Scientist: The target is a nuclear transport factor 2 family protein from Methyloceanibacter: MSNSVQGILTDIYDAWRAQNLDLLATYLPDDFSHFINVPLEMHALGEARHGKSAVLERFELIFDQFDMQCLDTSHLSVNARSAAVQVRKQCRHRASGAVLDMTKTDLWTLEDGWPVKLFEHYDLDQFKSFMEAATRR

The starting minibinder, our first baseline, is: MVKMIVSIVKYLIRRLLELDPGKEKEVQEFKKREKEIMGSGMSDKAKLQSLMDLAFDVLIAISEANKKKRAAQ

Modelled complex:
Amino acid sequence: MSNSVQGILTDIYDAWRAQNLDLLATYLPDDFSHFINVPLEMHALGEARHGKSAVLERFELIFDQFDMQCLDTSHLSVNARSAAVQVRKQCRHRASGAVLDMTKTDLWTLEDGWPVKLFEHYDLDQFKSFMEAATRR
Amino acid sequence: MVKMIVSIVKYLIRRLLELDPGKEKEVQEFKKREKEIMGSGMSDKAKLQSLMDLAFDVLIAISEANKKKRAAQ
């Protein structure tokens, strides 16, 4: 059993890649918070989500709309309280069939070895293109 | 990695001022923290930790500014 921050994050990204909401839920504390750098005027995803239930509801909505075709992590930088992960992902918007390449940097904070906050920092030009394709239906 | 996180912090600080121009004092305090971290003699690992702490402090301020803006609409 891996107790390292790197091991826990690896398991989380594996669960995320599999879009396994039940497994993801096992890694999140009740007070988990989720942030995305998207301006709120651009998309509702820009609103911070506080609490495990609210964050999982967000993940469920995303999984319902998008089929994740790849999720590649690189340049993992970790210590006891924080981690930064470079991510490239490719998603297919289920309703439109559009396939979208996106890059992001994920910033994690941890308490007692468990994640408590996640901030996803997307390339906003890529995110805007993604939202335009998704809204065309 | 440190340079990337500094870029993220600078983006977040700019975003806070755009959301709430009345936050200029708080924004200057965040900018000062970023400069102090980067001008320090700390290791890159320690700078990364401090920059992440700063990033989340700014994110919380952005969350509060968003709530305030929605309440005023």

Where does it sit?

Colleague: Its first and third helices lie against target strands carrying Phe35, Leu107 and Phe119, bordered by loops carrying Leu40, His50 and Arg81. All structures and effects here come from prediction, not measurement, and real binding may differ.

Scientist: If we put proline in place of the binder's Lys45 and asparagine in place of Leu59, do we lose affinity?

Colleague: No, predicted affinity holds. Position 45 only grazes the target either way, and asparagine still rests against target Phe35 and Phe119. We keep the baseline.

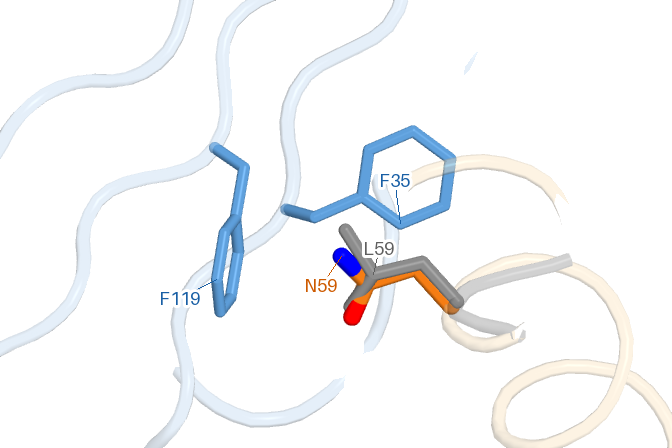
Asparagine in place of Leu59 beside Phe35 and Phe119, with the old side chain gray, the new orange and target residues blue. These views use one predicted model apiece and draw its polar contacts as dashes; the description keeps to bonds found in a majority of the models.

Scientist: Does the mutant with asparagine in place of Ile8 and tyrosine in place of Leu48 bind more tightly?

Colleague: No, predicted binding is far weaker, with no reliable pose. Ile8 packs against target Thr105, Phe119 and His121, while Leu48 skims Ser77. Lost hydrophobic packing or tyrosine's bulk could be responsible.

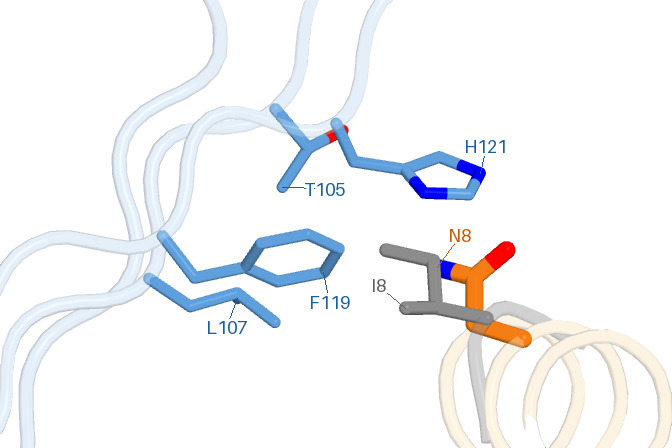
Asparagine in place of Ile8, with target Thr105, Phe119 and His121.

Scientist: Should isoleucine in place of Met1 bind worse?

Colleague: No, about the same. It trades target His75, Ser77, Ala84 and Gln86 for Leu76, suggesting an adaptable terminus. Methionine stays.

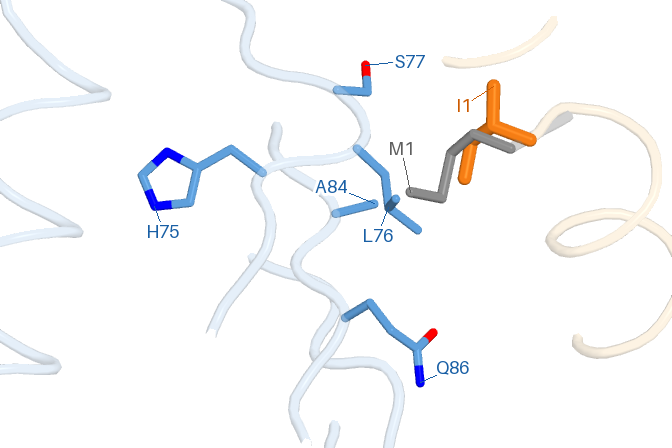
Isoleucine in place of Met1, with target His75, Leu76 and Gln86.

Scientist: Do lysine in place of Gln49 and leucine in place of Met52 cost affinity?

Colleague: Yes, predicted affinity falls. Lysine gives up a hydrogen bond to target Ser82 and brings positive charge near Arg81, while leucine loses target Ala84. Either might matter.

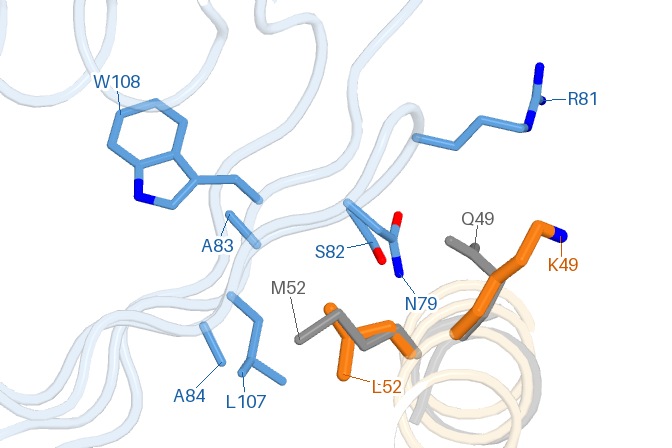
Lysine in place of Gln49 and leucine in place of Met52, with target Arg81, Ser82 and Ala84.

Scientist: Does glutamate in place of Ile60 tighten binding?

Colleague: Yes, in the model. Isoleucine has no lasting target contact, whereas glutamate lays its stem against target Phe35 and hydrogen-bonds to His50. This mutant becomes the baseline.

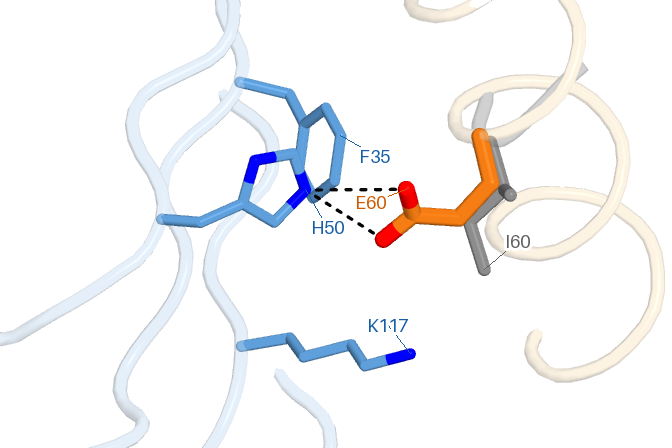
Glutamate in place of Ile60, with target Phe35, His50 and Lys117.

Scientist: Should aspartate in place of Glu60, with glutamate in place of Asn66, bind worse?

Colleague: Yes, it should be far worse. Aspartate forms a salt bridge with target Lys117 but loses Phe35 and His50. Position 66 still touches target Leu40, now placing a charge beside a hydrophobic side chain.

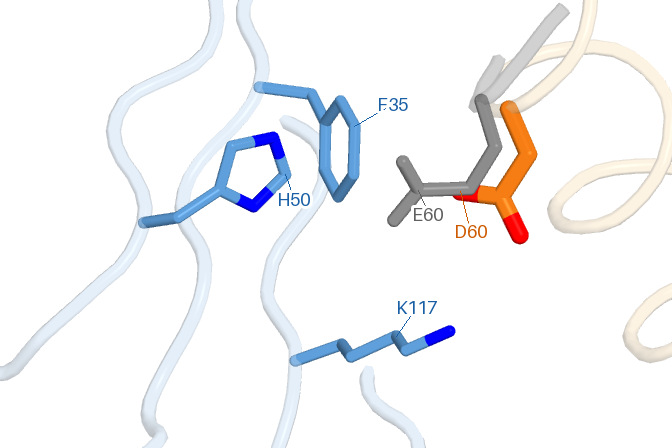
Aspartate in place of Glu60 in the double mutant, with target Phe35, His50 and Lys117.

Scientist: Do we lose affinity with aspartate in place of Glu60 alone?

Colleague: Yes, predicted affinity drops, though less. The same contacts change. Aspartate is one carbon shorter, so reach seems to matter beyond charge. The comparison suggests Glu66 adds its own penalty.

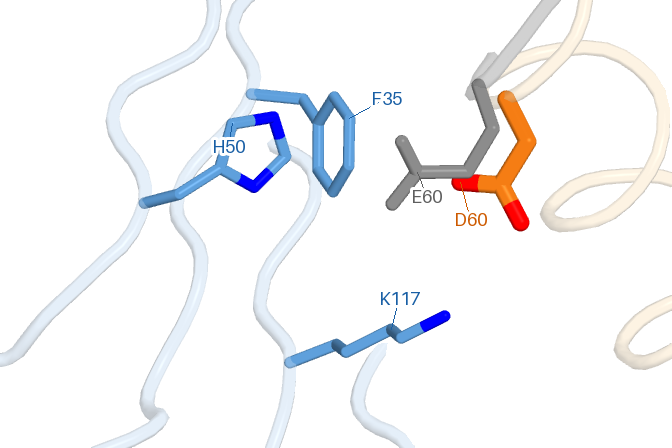
Aspartate alone in place of Glu60, with target Phe35, His50 and Lys117.

Scientist: Is binding tighter with isoleucine in place of Met52 and alanine in place of Ser63?

Colleague: Yes, it is predicted to be. Isoleucine keeps target Ser82, Ala83 and Leu107, losing Ala84, and binder Phe56 gains target Trp108. Alanine, like serine, brushes target Ala48 and His50. Leucine at 52 makes similar contacts in a weaker mutant, so contacts don't explain the gain. Both mutations enter the baseline, with credit unresolved.

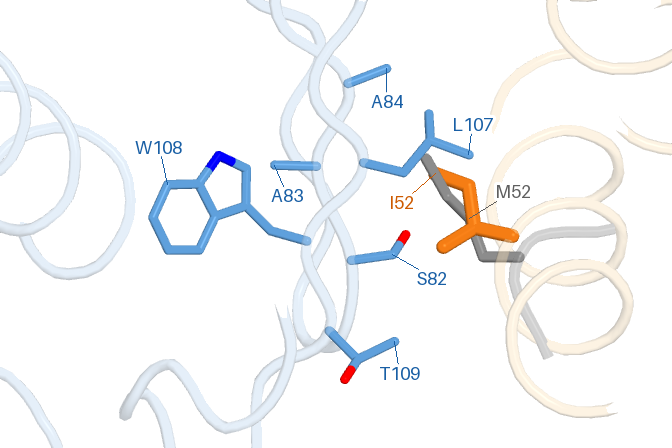
Isoleucine in place of Met52, with target Ser82, Ala83 and Leu107.

Scientist: Should lysine in place of Ile52 bind worse?

Colleague: Yes, worse is expected. Lysine keeps that packing and adds hydrogen bonds to target Ser77 and Ser82, but these probably don't repay taking its charge out of water.

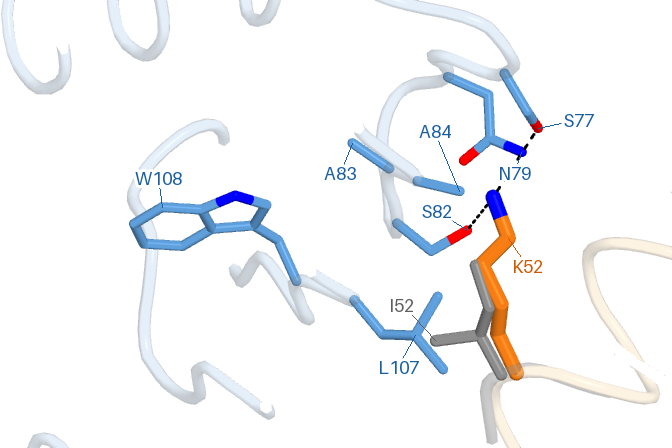
Lysine in place of Ile52, with target Ser77, Ser82 and Leu107.

Scientist: Do arginine in place of Lys45 and proline in place of Ala63 cost affinity?

Colleague: Yes, the model has it falling. Arginine packs against target Asn79, replacing a backbone hydrogen bond. Proline may distort the helix, which would fit binder Glu60 losing target Phe35 and His50.

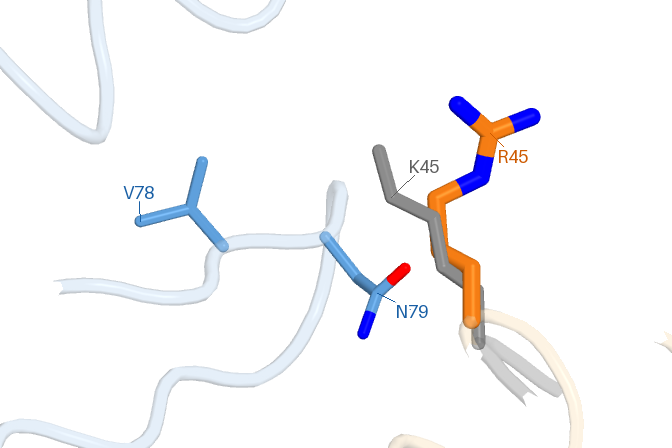
Arginine in place of Lys45, with target Val78 and Asn79.

Scientist: Do threonine in place of Ala63 and leucine in place of Asn66 strengthen binding?

Colleague: No, predicted binding weakens. Leucine retains target Leu40 and threonine grazes Phe35, but binder Glu60 loses its bond to target His50. Threonine may crowd that corner, though neither mutation is isolated.

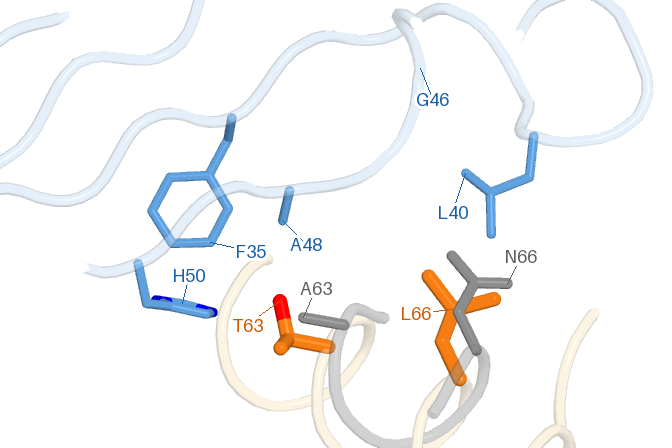
Threonine in place of Ala63 and leucine in place of Asn66, with target Phe35, Leu40 and His50.

Scientist: Should threonine in place of Asp53 bind worse?

Colleague: No, about the same. The salt bridge to target Arg81 disappears, so it apparently contributes little, as is common where water competes. The baseline stands.

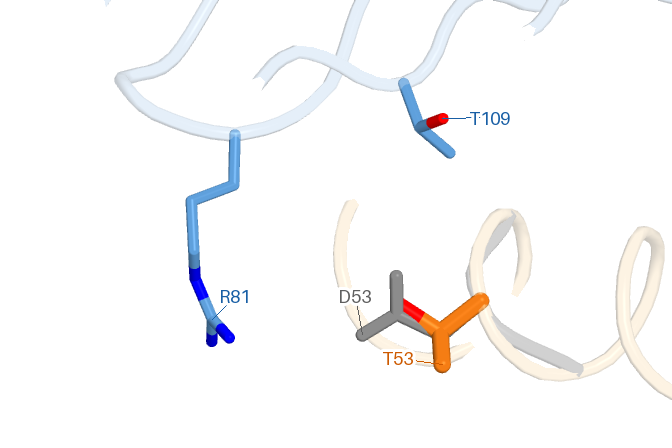
Threonine in place of Asp53, with target Arg81 and Thr109.

Scientist: Do we lose affinity with methionine in place of Ile8?

Colleague: No, computed affinity is kept. Methionine, also hydrophobic, preserves target Thr105 and His121 and reaches Leu107. With no advantage, isoleucine stays.

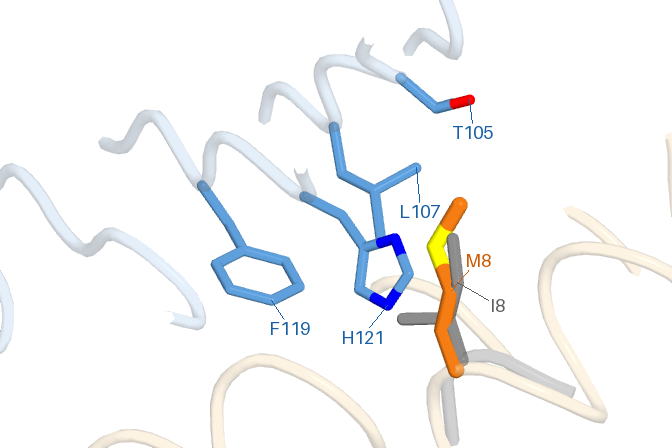
Methionine in place of Ile8, with target Thr105, Leu107 and His121.

Scientist: Is binding tighter with asparagine in place of Tyr11 and leucine in place of Phe56?

Colleague: No, it is predicted to be far weaker. Tyr11 hydrogen-bonds to the backbone of target Asn37 and packs against His121 and Leu124; asparagine just skims His121. Phe56 nestles among target Phe35, Leu107, Trp108, Thr109, Lys117, Leu118 and Phe119, a pocket the smaller leucine hardly engages.

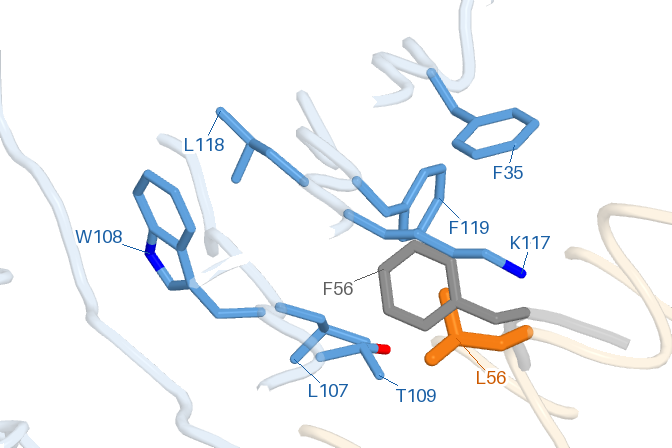
Leucine in place of Phe56, with target Phe35, Leu107 and Phe119.

Scientist: Should glutamine in place of Tyr11, with leucine in place of Gln49, bind worse?

Colleague: No, it should match the baseline, which we keep. Glutamine hydrogen-bonds to target His121, and leucine still touches target Arg81. Tyrosine thus looks replaceable, pointing to Phe56 in the previous loss, without proving it.

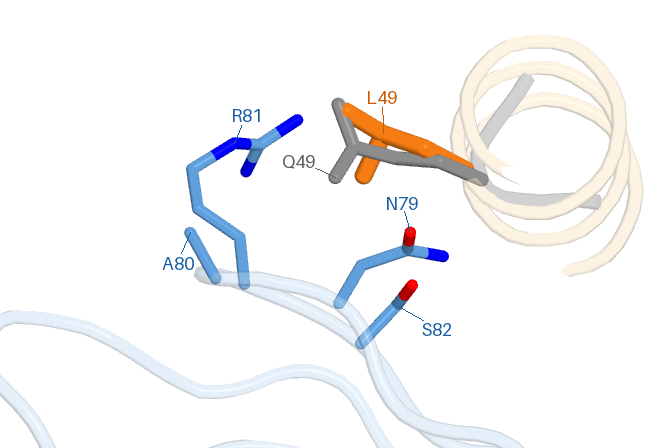
Leucine in place of Gln49, with target Asn79 and Arg81.

Scientist: Does lysine in place of Gln49 alone cost affinity?

Colleague: No, predicted affinity holds, although lysine approaches the like-charged target Arg81 and binder Asp53 loses its salt bridge. That casts suspicion on Leu52 earlier, though the baseline has since changed. Glutamine stays.

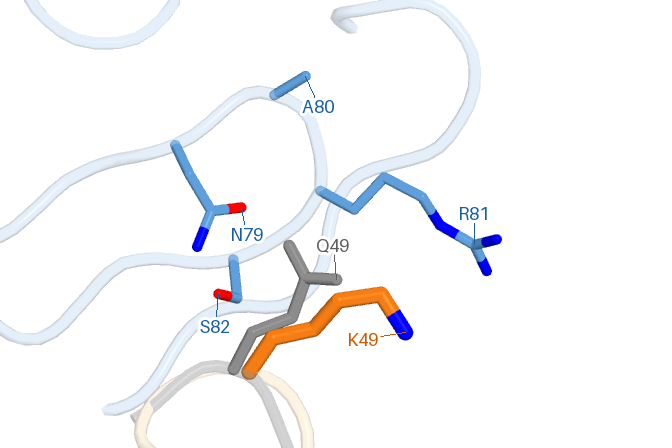
Lysine in place of Gln49, with target Asn79 and Arg81.

Scientist: Do glutamate in place of Lys45 and lysine in place of Gln49 together tighten binding?

Colleague: No, modelled binding is essentially unchanged, so neither is adopted. Lys49 again meets target Arg81. The hydrogen bond between position 45 and target Asn79 survives charge reversal, plausibly because it involves backbone.

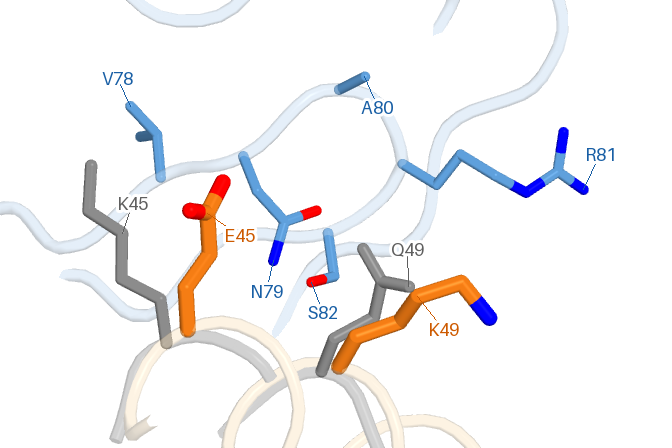
Glutamate in place of Lys45 and lysine in place of Gln49, with target Asn79 and Arg81.

Scientist: Should phenylalanine in place of Leu59 bind worse?

Colleague: Yes, far worse is expected. The ring keeps target Phe35 and Phe119 and adds Ile36, but binder Glu60 loses its bond to target His50. Since asparagine is tolerated here, excess bulk is the likely problem.

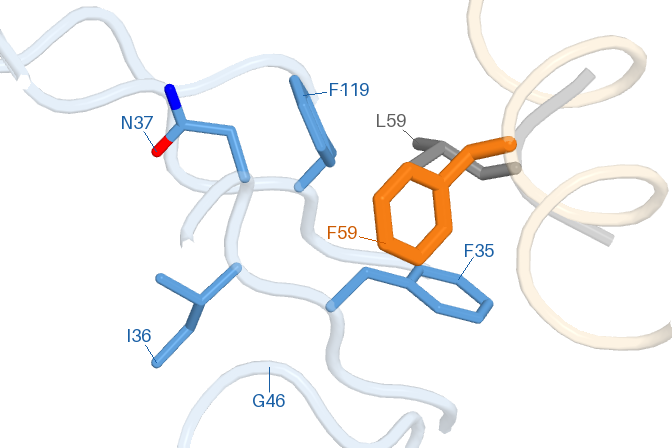
Phenylalanine in place of Leu59, with target Phe35, Ile36 and Phe119.

Scientist: Which design is best overall?

Colleague: The one carrying Ile52, Glu60 and Ala63, predicted to bind far better than the start, with a confident interface: MVKMIVSIVKYLIRRLLELDPGKEKEVQEFKKREKEIMGSGMSDKAKLQSLIDLAFDVLEAIAEANKKKRAAQ

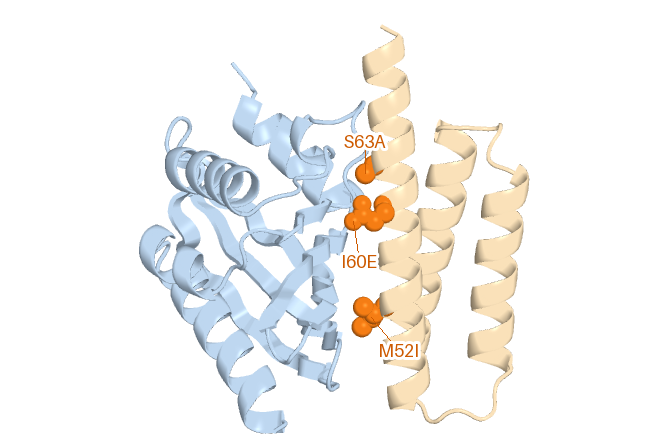
The final complex, with target pale blue, binder pale orange and mutated side chains as orange spheres.

Scientist: What does this target want from a binder?

Colleague: The predictions favor a hydrophobic center: phenylalanine at binder position 56 filling the pocket around target Phe35, Leu107 and Phe119, isoleucine at 52, isoleucine or methionine at 8, and nothing as bulky as phenylalanine at 59. Beside it they favor glutamate at 60, long enough to reach target His50 while pairing with Lys117, and a small residue such as alanine at 63. Binder positions 1, 11, 45, 49 and 53 tolerate some change.

They disfavor lysine at 52, aspartate at 60 and, less certainly because these come in pairs, asparagine at 8, leucine at 56, proline or threonine at 63 and glutamate at 66. Added contacts do not assure tighter predicted binding, and several weaker mutants share the loss of the bond between binder Glu60 and target His50.